Residue by residue: a minibinder against a type A sorting domain

The target is a T9SS type A sorting domain-containing protein from Candidatus Lokiarchaeota archaeon, and the chain used here may be only one domain of it. In bacteria, domains of this family mark proteins for export through the type IX secretion system. Every structure and every binding outcome described below is a computed prediction, and nothing here has been measured in a laboratory.

Target sequence: MASYNNFIIEAPFAKSTTFRLRQNYPNPFSKSGRQGTAITKIHFDLSRTDDAVLKIYNVLRQEISTLAQGKYQPGRHEIGFEAANLPADVYPYVLRIGDRVLTKKMLVVD

The site combines exposed strands with the loops beside them. Near the start of the target chain, Tyr4, Asn5, Phe7 and Ile9 offer mostly greasy and aromatic surface. A second stretch, from Gln23 to Pro28, supplies Tyr25, two prolines and several exposed backbone groups. Around these lie positive charges, Arg20, Arg22, Arg76 and Lys104, while Leu107 and Val109 add a hydrophobic patch.

The binder is a minibinder of 91 residues, with two helices and a four-stranded sheet.

Starting binder sequence: GLSMEEIVKETAKRLKKEFPNSEIPIVKNGKNEYYITIGLKDGDDEYPFSFKLYTENGEGIKAELFSVDEEYLEVAEKILEFIKKIVEELQ

Co-folded model of the target and the binder:
Amino acid sequence: MASYNNFIIEAPFAKSTTFRLRQNYPNPFSKSGRQGTAITKIHFDLSRTDDAVLKIYNVLRQEISTLAQGKYQPGRHEIGFEAANLPADVYPYVLRIGDRVLTKKMLVVD
Amino acid sequence: GLSMEEIVKETAKRLKKEFPNSEIPIVKNGKNEYYITIGLKDGDDEYPFSFKLYTENGEGIKAELFSVDEEYLEVAEKILEFIKKIVEELQ
């Protein structure tokens, strides 16, 4: 449980037996860097060693990039992403761990 | 009166007082659309809370929740209420 000034944050504490894909940060992010960082960070959590594939798609469900692919140890993993060569748009990102699929969306702005 | 950009910056400044250990980037998407993200720290973890501030048709500035991890939705709604009060006071 965390607390910040006038806000009490109560989140369920999940045991390390769950797999998790986190919202990218910042979201949205600028592809140009003229508004600060041009990098967003994507985190995913594994409760055990497993094969993971993290891919980015466009809204037409066309594959854009593979950000992570391989065997990962338990714990939190961080992947940085830059969108300099992509149009400003929404980009779903999808984590696959075996038969499990987790999806989030990021917004890229100019 | 304050411009939209000045209101957004002052809102982020007041949020920084509530979340002094957090980064609070502002991202602009055109002249009438801004996003404030609060990187809320909890130990070694950091959770993004993103809010959209925008105008339509010359109406006043509106704020809405843009993105958050689902387990923090209740906290995000409380932060959104705080943002709305600040924006209302400034415009």

In the starting model, helix 2 of the binder and Phe19 face the target's Phe7 and Ile9. The binder's Tyr35 and Phe66 rest against the target's Pro28 and Leu107, and its acidic residues Asp45, Asp69, Glu70 and Glu71 pair with the target's arginines and lysine. This starting design is the first baseline. Each variant below is compared with the baseline of its moment.

Looking at p.Ser50Leu + p.Val75His, the predicted binding verdict is strongly unfavorable. In the baseline, Ser50 on strand 3 uses its side chain to hydrogen-bond the backbone of the target's Asn27, and Val75 on helix 2 lies against the target's Ile9. The variant's complex is not modelled reliably enough to read new contacts. Leucine cannot form a hydrogen bond through its side chain, which may be part of the problem, but the two replacements are not separated. The starting design remains the baseline.

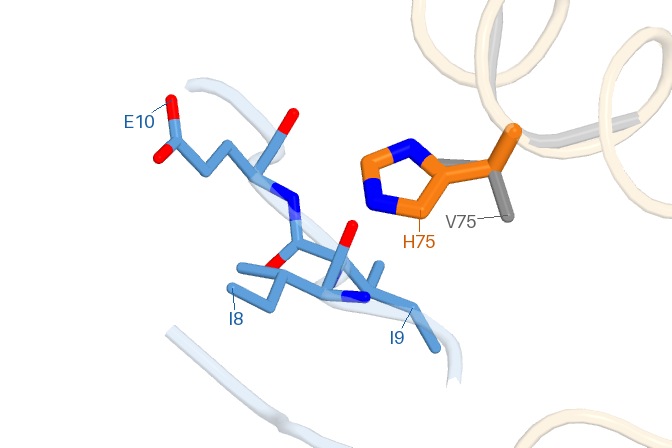
Close-up of p.Val75His laid onto the earlier design's pose, with the old side chain gray, the new one orange and the target's Ile8, Ile9 and Glu10 blue. Only one of the repeated predictions is pictured each time, with dashes for its possible hydrogen bonds; some don't hold up in repeat predictions, and the text doesn't count them.

Probably, p.Thr37Ser + p.Glu46Gln leaves the binder holding the target more tightly. Thr37 on strand 2 sits against the target's Tyr25 and hydrogen-bonds the backbone of the target's Asn27. Ser37 does both and also meets Pro26, presumably because the smaller residue still carries a hydroxyl. On strand 3, Gln46 stays against Tyr25 as Glu46 did, now without a charge. Elsewhere the binder loses Glu70's salt bridge with Lys104, Glu71's contact with Pro12 and Ile79's contact with Phe7, so the contacts do not fully explain the gain. This variant becomes the baseline.

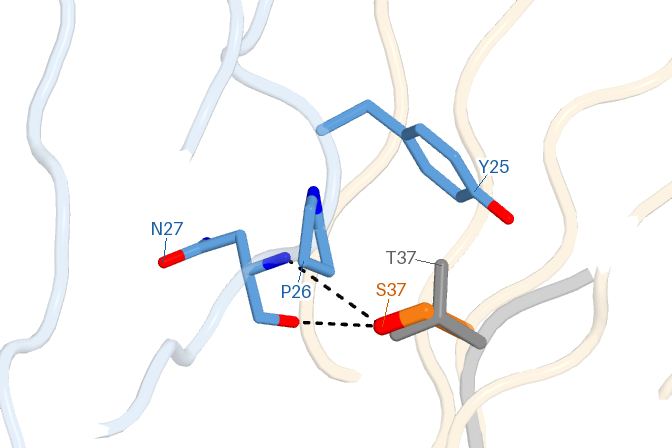
Close-up of p.Thr37Ser beside the target's Tyr25, Pro26 and Asn27.

With p.Pro25Val + p.Tyr47Ile, the binder is predicted to hold the target more firmly. Pro25 on strand 1 lies against the target's Tyr25, Pro26 and Thr37, whereas Val25 keeps only Thr37. Tyr47 on strand 3 makes slight contact with Pro12 and Arg22, and Ile47 makes none that lasts. The binder's Glu18 also gives up its hydrogen bond to the backbone of Asn6, and Val27 leaves Val109. The modelled interface is thus smaller, and its contacts do not account for the improvement. The pair is carried forward together as the new baseline.

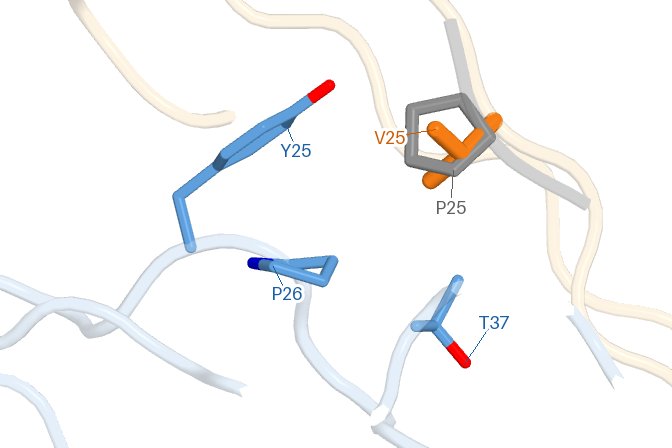
Close-up of p.Pro25Val beside the target's Tyr25, Pro26 and Thr37.

The binder bearing p.Val25Ile + p.Val27Lys is predicted to engage the target much less tightly than the baseline does. Both positions are on strand 1. Ile25 turns from the target's Thr37 to its Tyr25 and Pro26. Val27 rests on Pro28 and Thr37; Lys27 keeps Pro28, adds Phe29 and Gln35, and hydrogen-bonds the backbone of Gln35 and Thr37. The binder's Glu70 also regains its salt bridge with Lys104. These extra contacts do not rescue the variant, perhaps because lysine brings a charge to a place where valine makes hydrophobic contact. The baseline is unchanged.

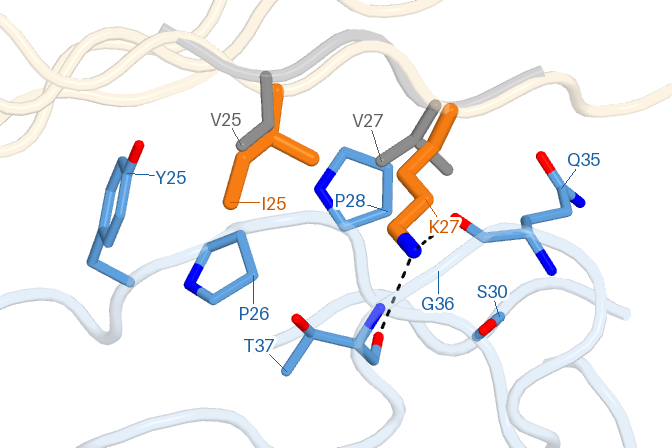
Close-up of p.Val25Ile and p.Val27Lys beside the target's Tyr25, Pro26, Pro28, Ser30, Gln35, Gly36 and Thr37.

Versus the baseline, p.Glu18Met + p.Ser37Asn is predicted to bind about equally well. On helix 1, Met18 stays against the target's Phe7 just as Glu18 does. On strand 2, Asn37 keeps Ser37's contacts with Tyr25 and Pro26 and its side-chain hydrogen bond to the backbone of Asn27. Asparagine is also polar, which probably lets it stand in for serine here. Val25 gains a contact with Tyr25, with no visible benefit. The baseline stays as it is.

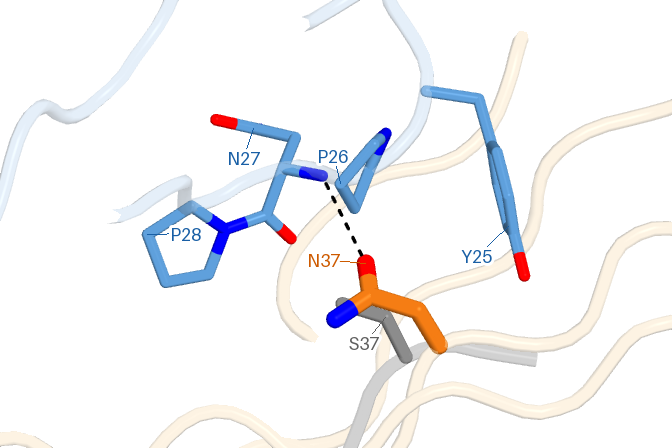
Close-up of p.Ser37Asn beside the target's Tyr25, Pro26, Asn27 and Pro28.

The predicted consequence of p.Phe19Glu + p.Ser50Tyr is severely weakened binding. Phe19, in the loop after helix 1, lies against the target's Phe7, and Glu19 remains there. Tyr50 gives up Ser50's hydrogen bond to the backbone of Asn27, bonds instead to the backbone of Gln23 and Asn24, and spreads over Gln23, Tyr25 and Asn27. Nearby, the backbone hydrogen bonds from the binder's Lys28 to Gln35 and from its Asp44 to Arg76 disappear. Tyrosine is far larger than serine and may disturb its surroundings, though the charge at position 19 could matter too. The baseline is kept.

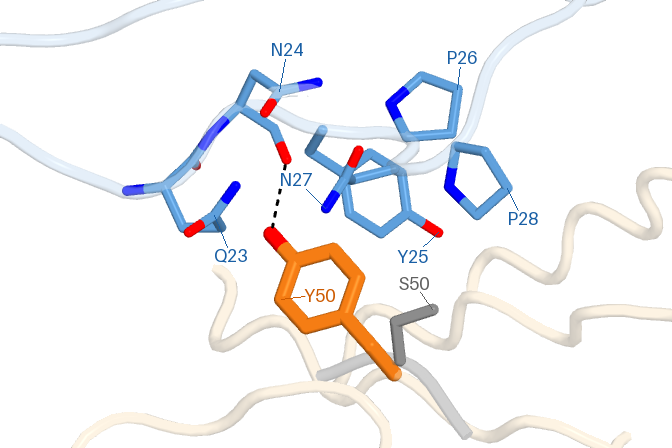
Close-up of p.Ser50Tyr beside the target's Gln23, Asn24, Tyr25, Pro26, Asn27 and Pro28.

Looking at p.Ile26Glu + p.Asp69Pro, the predicted binding verdict is strongly unfavorable. Ile26 on strand 1 has only a marginal contact with the target's Gln35, and Glu26 is similarly marginal. Asp69, in the loop before helix 2, does much more: it touches Arg22 and Gln23, hydrogen-bonds the backbone of Gln23 and forms a salt bridge with Lys104. Pro69 keeps none of this, the binder shifts on the target, and Ser67 loses its contacts with Gln23 and Asn27. Proline has no charge to offer Lys104, a likely contributor to the loss. The baseline stands.

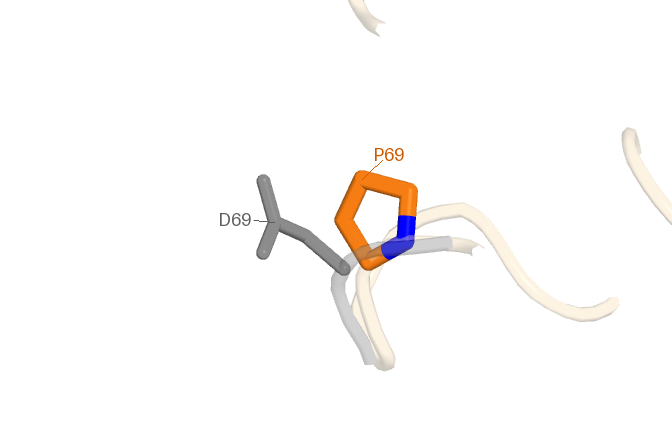
Close-up of p.Asp69Pro with the old binder laid onto the new pose, where no target residue is close enough to be drawn.

Probably, p.Glu18Lys + p.Ser67Asp leaves the binder holding the target less tightly. On helix 1, Lys18 still lies against the target's Phe7. On strand 4, Asp67 keeps Ser67's contact with Gln23 and its hydrogen bond to Asn27. Both replacements change the charge, but the listed contacts are the same before and after, so they do not explain the loss. The baseline is retained.

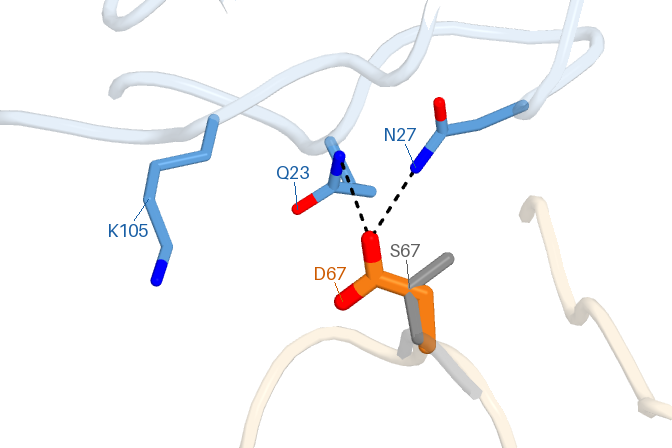
Close-up of p.Ser67Asp beside the target's Gln23, Asn27 and Lys105.

With p.Ile38Phe + p.Ser67Asp, the binder is predicted to hold the target much less firmly. Ile38 on strand 2 only grazes the target's Tyr25, and so does Phe38. Asp67 again keeps Ser67's contacts with Gln23 and Asn27. The changes appear elsewhere: the binder's Val27 leaves Thr37, and Asp44 loses its backbone hydrogen bond to Arg76. Phenylalanine is bulkier than isoleucine and may push on its neighbors, but the pair does not isolate that effect. The baseline is not replaced.

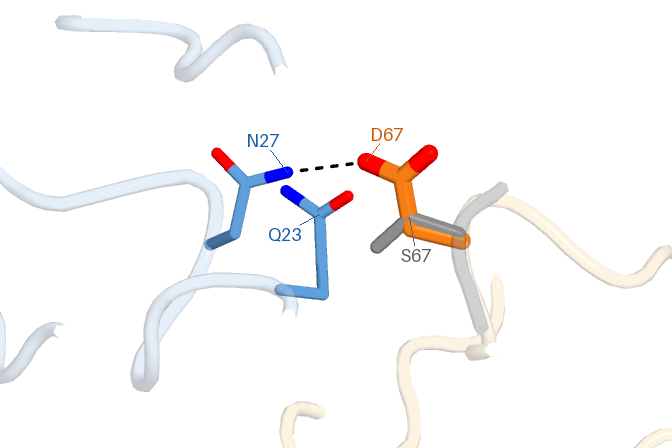
Close-up of p.Ser67Asp, from the variant that also carries p.Ile38Phe, beside the target's Gln23 and Asn27.

The binder bearing p.Phe66Met + p.Lys78Ile is predicted to engage the target less tightly than the baseline does. Phe66 on strand 4 covers the target's Asn27, Pro28 and Leu107, and Met66 reaches all three. Lys78 on helix 2 lies along Phe7, while Ile78 has no lasting contact. Isoleucine is shorter than lysine, and that lost reach may contribute, although a subtler cost at position 66 cannot be excluded. The baseline holds.

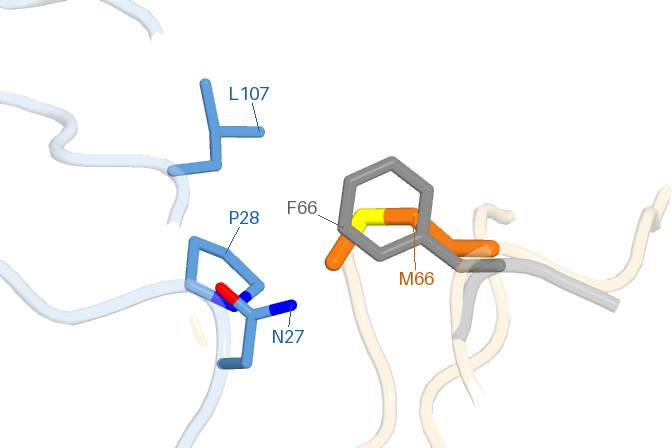
Close-up of p.Phe66Met beside the target's Asn27, Pro28 and Leu107.

Versus the baseline, p.Phe66Trp + p.Glu71Gln is predicted to bind much worse. Trp66 keeps the target's Leu107 but loses Asn27 and Pro28. In the loop before helix 2, Glu71 forms a salt bridge with Arg20, which Gln71 reduces to an uncharged hydrogen bond. Tryptophan is larger than phenylalanine and probably cannot settle in the same space. The weaker partner for Arg20 may add to the loss, and the two effects are not separated. The baseline is unaltered.

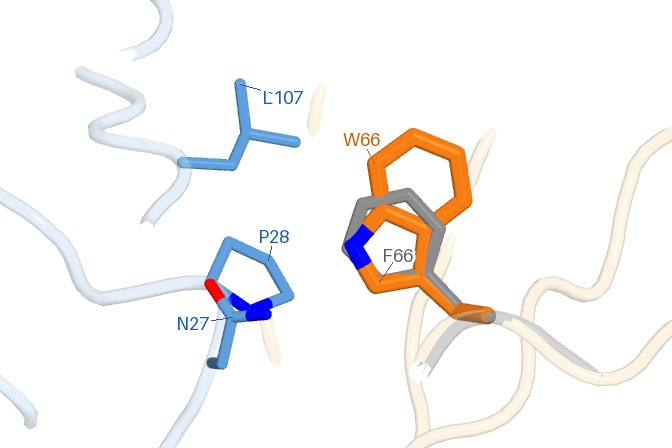
Close-up of p.Phe66Trp with the old binder laid onto the new pose, beside the target's Asn27, Pro28 and Leu107.

The predicted consequence of p.Glu18Lys + p.Phe82Leu is preserved binding. Lys18 on helix 1 no longer has a steady contact with the target's Phe7, and Leu82 on helix 2 gives up the faint contact that Phe82 made with the same residue. Since losing both costs little in the prediction, these contacts probably contribute little. The baseline remains in place.

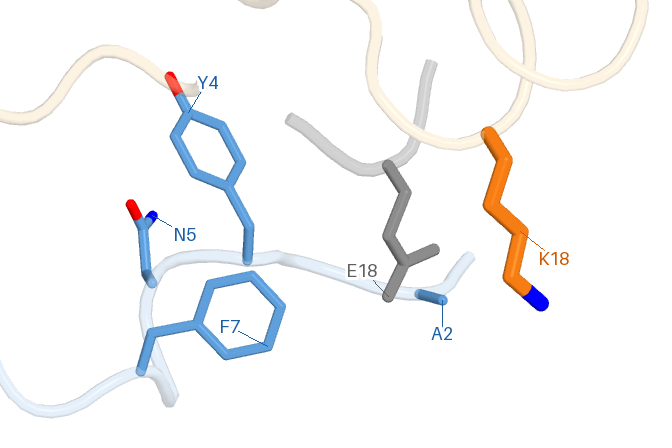
Close-up of p.Glu18Lys beside the target's Ala2, Tyr4, Asn5 and Phe7.

Looking at p.Ser50Val + p.Ser67Phe, the predicted binding verdict is strongly unfavorable. Ser50 hydrogen-bonds the backbone of the target's Asn27, and Ser67 hydrogen-bonds Asn27 as well while touching Gln23. The model of this variant is too uncertain to show what replaces those contacts. Neither valine nor phenylalanine has a side chain able to hydrogen-bond, which is a plausible reason for the drop. The baseline is still the design to beat.

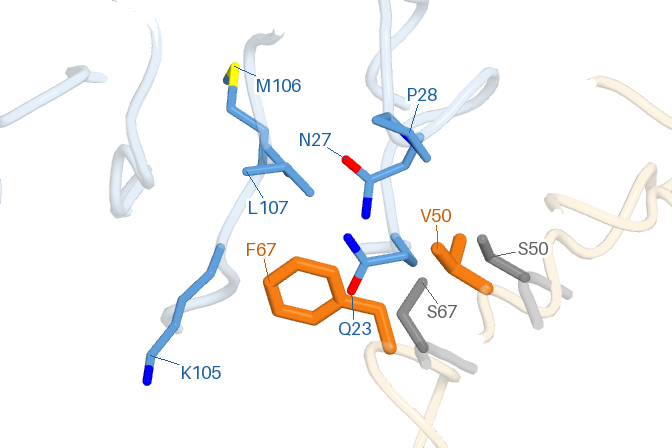
Close-up of p.Ser50Val and p.Ser67Phe beside the target's Gln23, Asn27, Pro28, Lys105, Met106 and Leu107.

Probably, p.Gly39Ala + p.Phe82Lys leaves the binder holding the target about as tightly as before. On strand 2, Ala39 rests on the target's Tyr25, which Gly39 only skims. On helix 2, Lys82 trades Phe82's faint contact with Phe7 for an equally faint one with the target's Ser3. The binder's Asp42 also gains a contact with Ile9. Alanine adds just one methyl group, so a small effect is unsurprising. The baseline does not change.

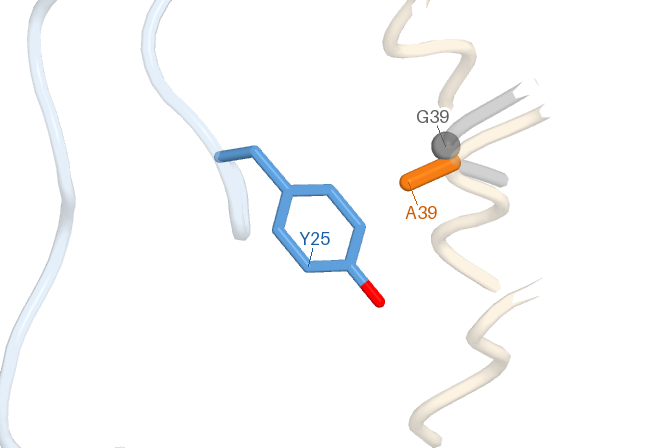
Close-up of p.Gly39Ala beside the target's Tyr25.

With p.Lys28Gln + p.Asp45Glu, the binder is predicted to hold the target about as firmly. Position 28, on strand 1, bonds the target's Gln35 through its backbone, and that bond survives the new side chain. On strand 3, Asp45 forms salt bridges with Arg22 and Arg76; Glu45 keeps the one with Arg22 and rests against Arg76. Retaining the negative charge probably explains why the swap is tolerated. The baseline carries on.

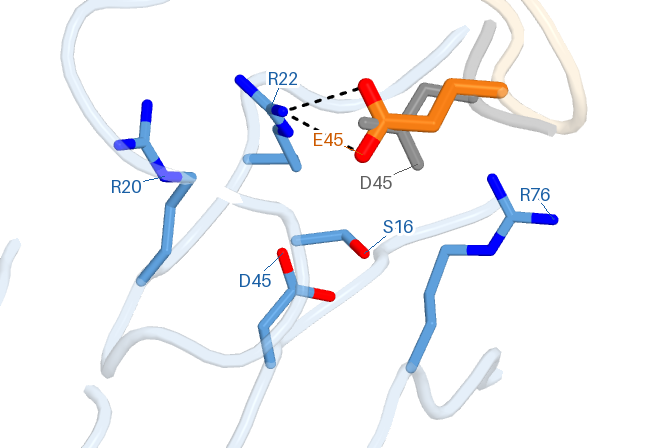
Close-up of p.Asp45Glu beside the target's Ser16, Arg20, Arg22, Asp45 and Arg76.

The binder bearing p.Glu71Lys + p.Ile79Lys is predicted to engage the target much less tightly than the baseline does. Lys71 puts a positive charge close to the target's Arg20, where Glu71 had made a salt bridge. On helix 2, Lys79 loses Ile79's slight contact with Phe7. The binder shifts, Asp69 picks up a salt bridge with Arg20, and both Val25 and Val27 leave Thr37. Repulsion between like charges at position 71 is a likely contributor. The baseline is maintained.

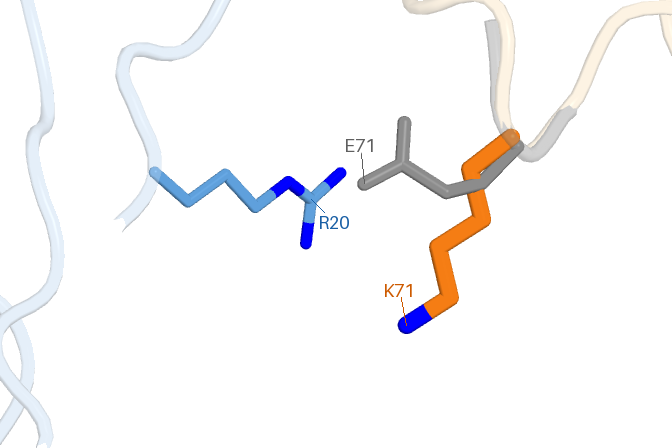
Close-up of p.Glu71Lys with the old binder laid onto the new pose, beside the target's Arg20.

Versus the baseline, p.Asp45Asn + p.Gln46Arg is predicted to bind worse. Asn45 keeps a hydrogen bond to the target's Arg76 but loses the salt bridges with Arg22 and Arg76. Arg46 leaves Tyr25 and makes only slight contact with Arg76. Some contacts return elsewhere, including Glu18 with Asn6, while Val25 and Val27 leave Thr37. Together the replacements make the binder more positive beside the target's arginines, which probably hurts. The baseline persists.

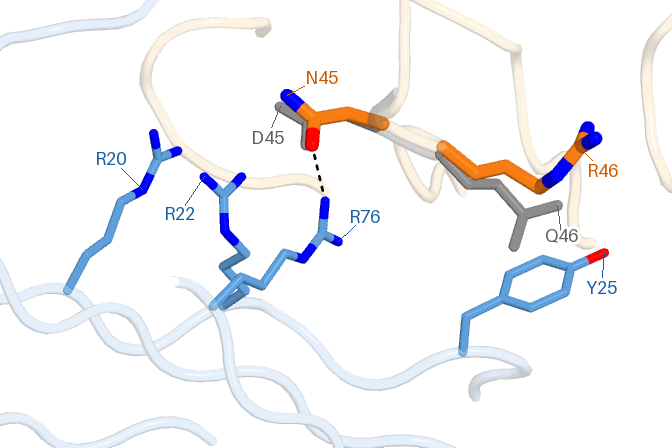
Close-up of p.Asp45Asn and p.Gln46Arg beside the target's Arg20, Arg22, Tyr25 and Arg76.

The predicted consequence of p.Glu71Tyr + p.Lys78Asp is severely weakened binding. Tyr71 lies against the target's Pro12 and Arg20, but the salt bridge with Arg20 is gone. Asp78 still touches Phe7 from helix 2, and the binder's Asp69 loses its contact with Arg22. Tyrosine's added surface apparently does not make up for the missing negative charge, though the charge reversal at position 78 may also count. The baseline is left alone.

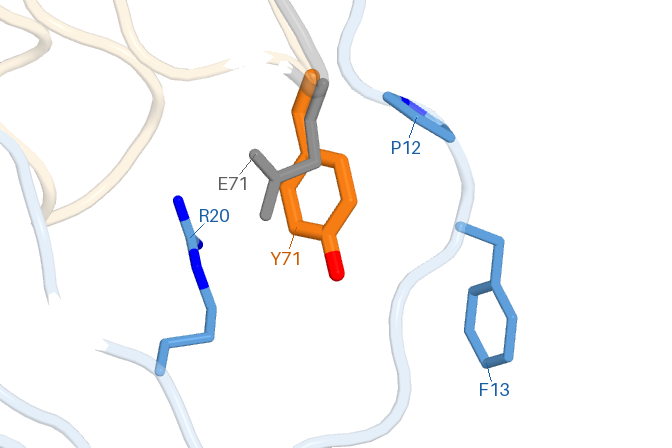
Close-up of p.Glu71Tyr beside the target's Pro12, Phe13 and Arg20.

Looking at p.Tyr35Gly + p.Glu71Gln, the predicted binding verdict is strongly unfavorable. Tyr35 on strand 2 lies against the target's Pro28 and Leu107, and Gly35 retains only a trace of contact with Pro28. Gln71 loses the salt bridge and merely grazes Arg20. Gly39 gains a backbone hydrogen bond to Tyr25, which does not compensate. Glycine has no side chain to cover the hydrophobic patch, a probable cause of much of the loss, with position 71 also in play. The baseline is untouched.

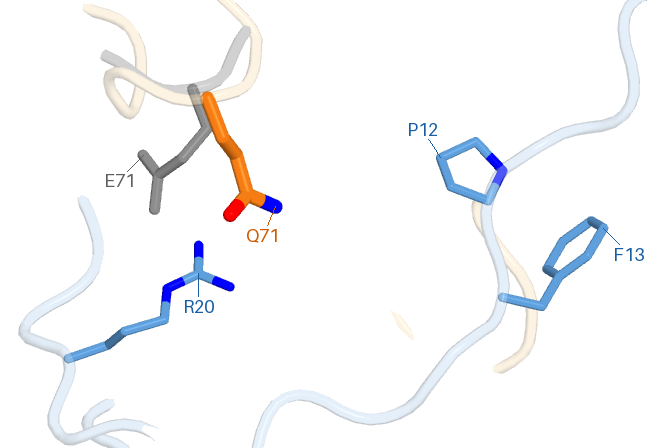
Close-up of p.Glu71Gln beside the target's Pro12, Phe13 and Arg20.

The best design overall is therefore the starting binder with p.Pro25Val, p.Thr37Ser, p.Glu46Gln and p.Tyr47Ile. It is predicted to bind far better than the start, and its interface is modelled with confidence.

Final binder sequence: GLSMEEIVKETAKRLKKEFPNSEIVIVKNGKNEYYISIGLKDGDDQIPFSFKLYTENGEGIKAELFSVDEEYLEVAEKILEFIKKIVEELQ

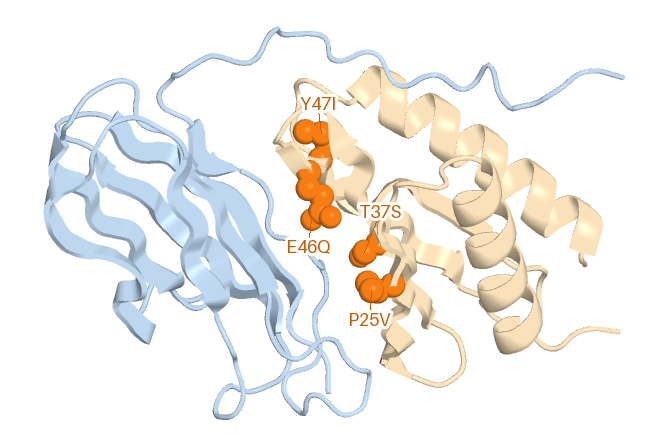
The whole final complex, with the target pale blue, the binder pale orange and the side chains that differ from the start shown as orange spheres.

What does this target want from a binder? For the hydrophobic patch at Pro28 and Leu107, the predictions favor aromatic residues of the right size: tyrosine at binder position 35 and phenylalanine at 66. Methionine and the larger tryptophan at 66 both appear in weaker variants, as does glycine at 35. On strand 1, valine at 25 belongs to an improved pair, while lysine at 27 belongs to a much poorer one.

For the target's positive rim, the predictions favor negative side chains. Glu71 faces Arg20, and every variant with glutamine, lysine or tyrosine there falls far behind, though always with a second replacement. Asp69 serves Lys104 and Gln23, and proline there coincides with a large loss. At position 45, glutamate is tolerated, while asparagine appears in a weaker pair.

Along the target's Gln23 to Asn27, the predictions favor small polar side chains. Serine at 50 looks especially demanding, since leucine, tyrosine and valine all occur in much weaker variants. Serine or asparagine serves at 37. At 67, serine is the safer choice: phenylalanine and aspartate appear only in weaker variants, and because lysine at 18 is tolerated in another pair, suspicion for one of those losses leans toward aspartate.

The edge near Phe7 is more forgiving at positions 18 and 82, where quite different side chains leave predicted binding about the same. Lys78 deserves more care, since both variants that change it are weaker. Overall, the predictions advise against removing negative charge beside the arginines, placing bulk or grease where serine bonds to Asn27, or judging a replacement by its number of contacts alone. Most replacements were made in pairs, so single changes at these positions would be the clearest way to test each lesson.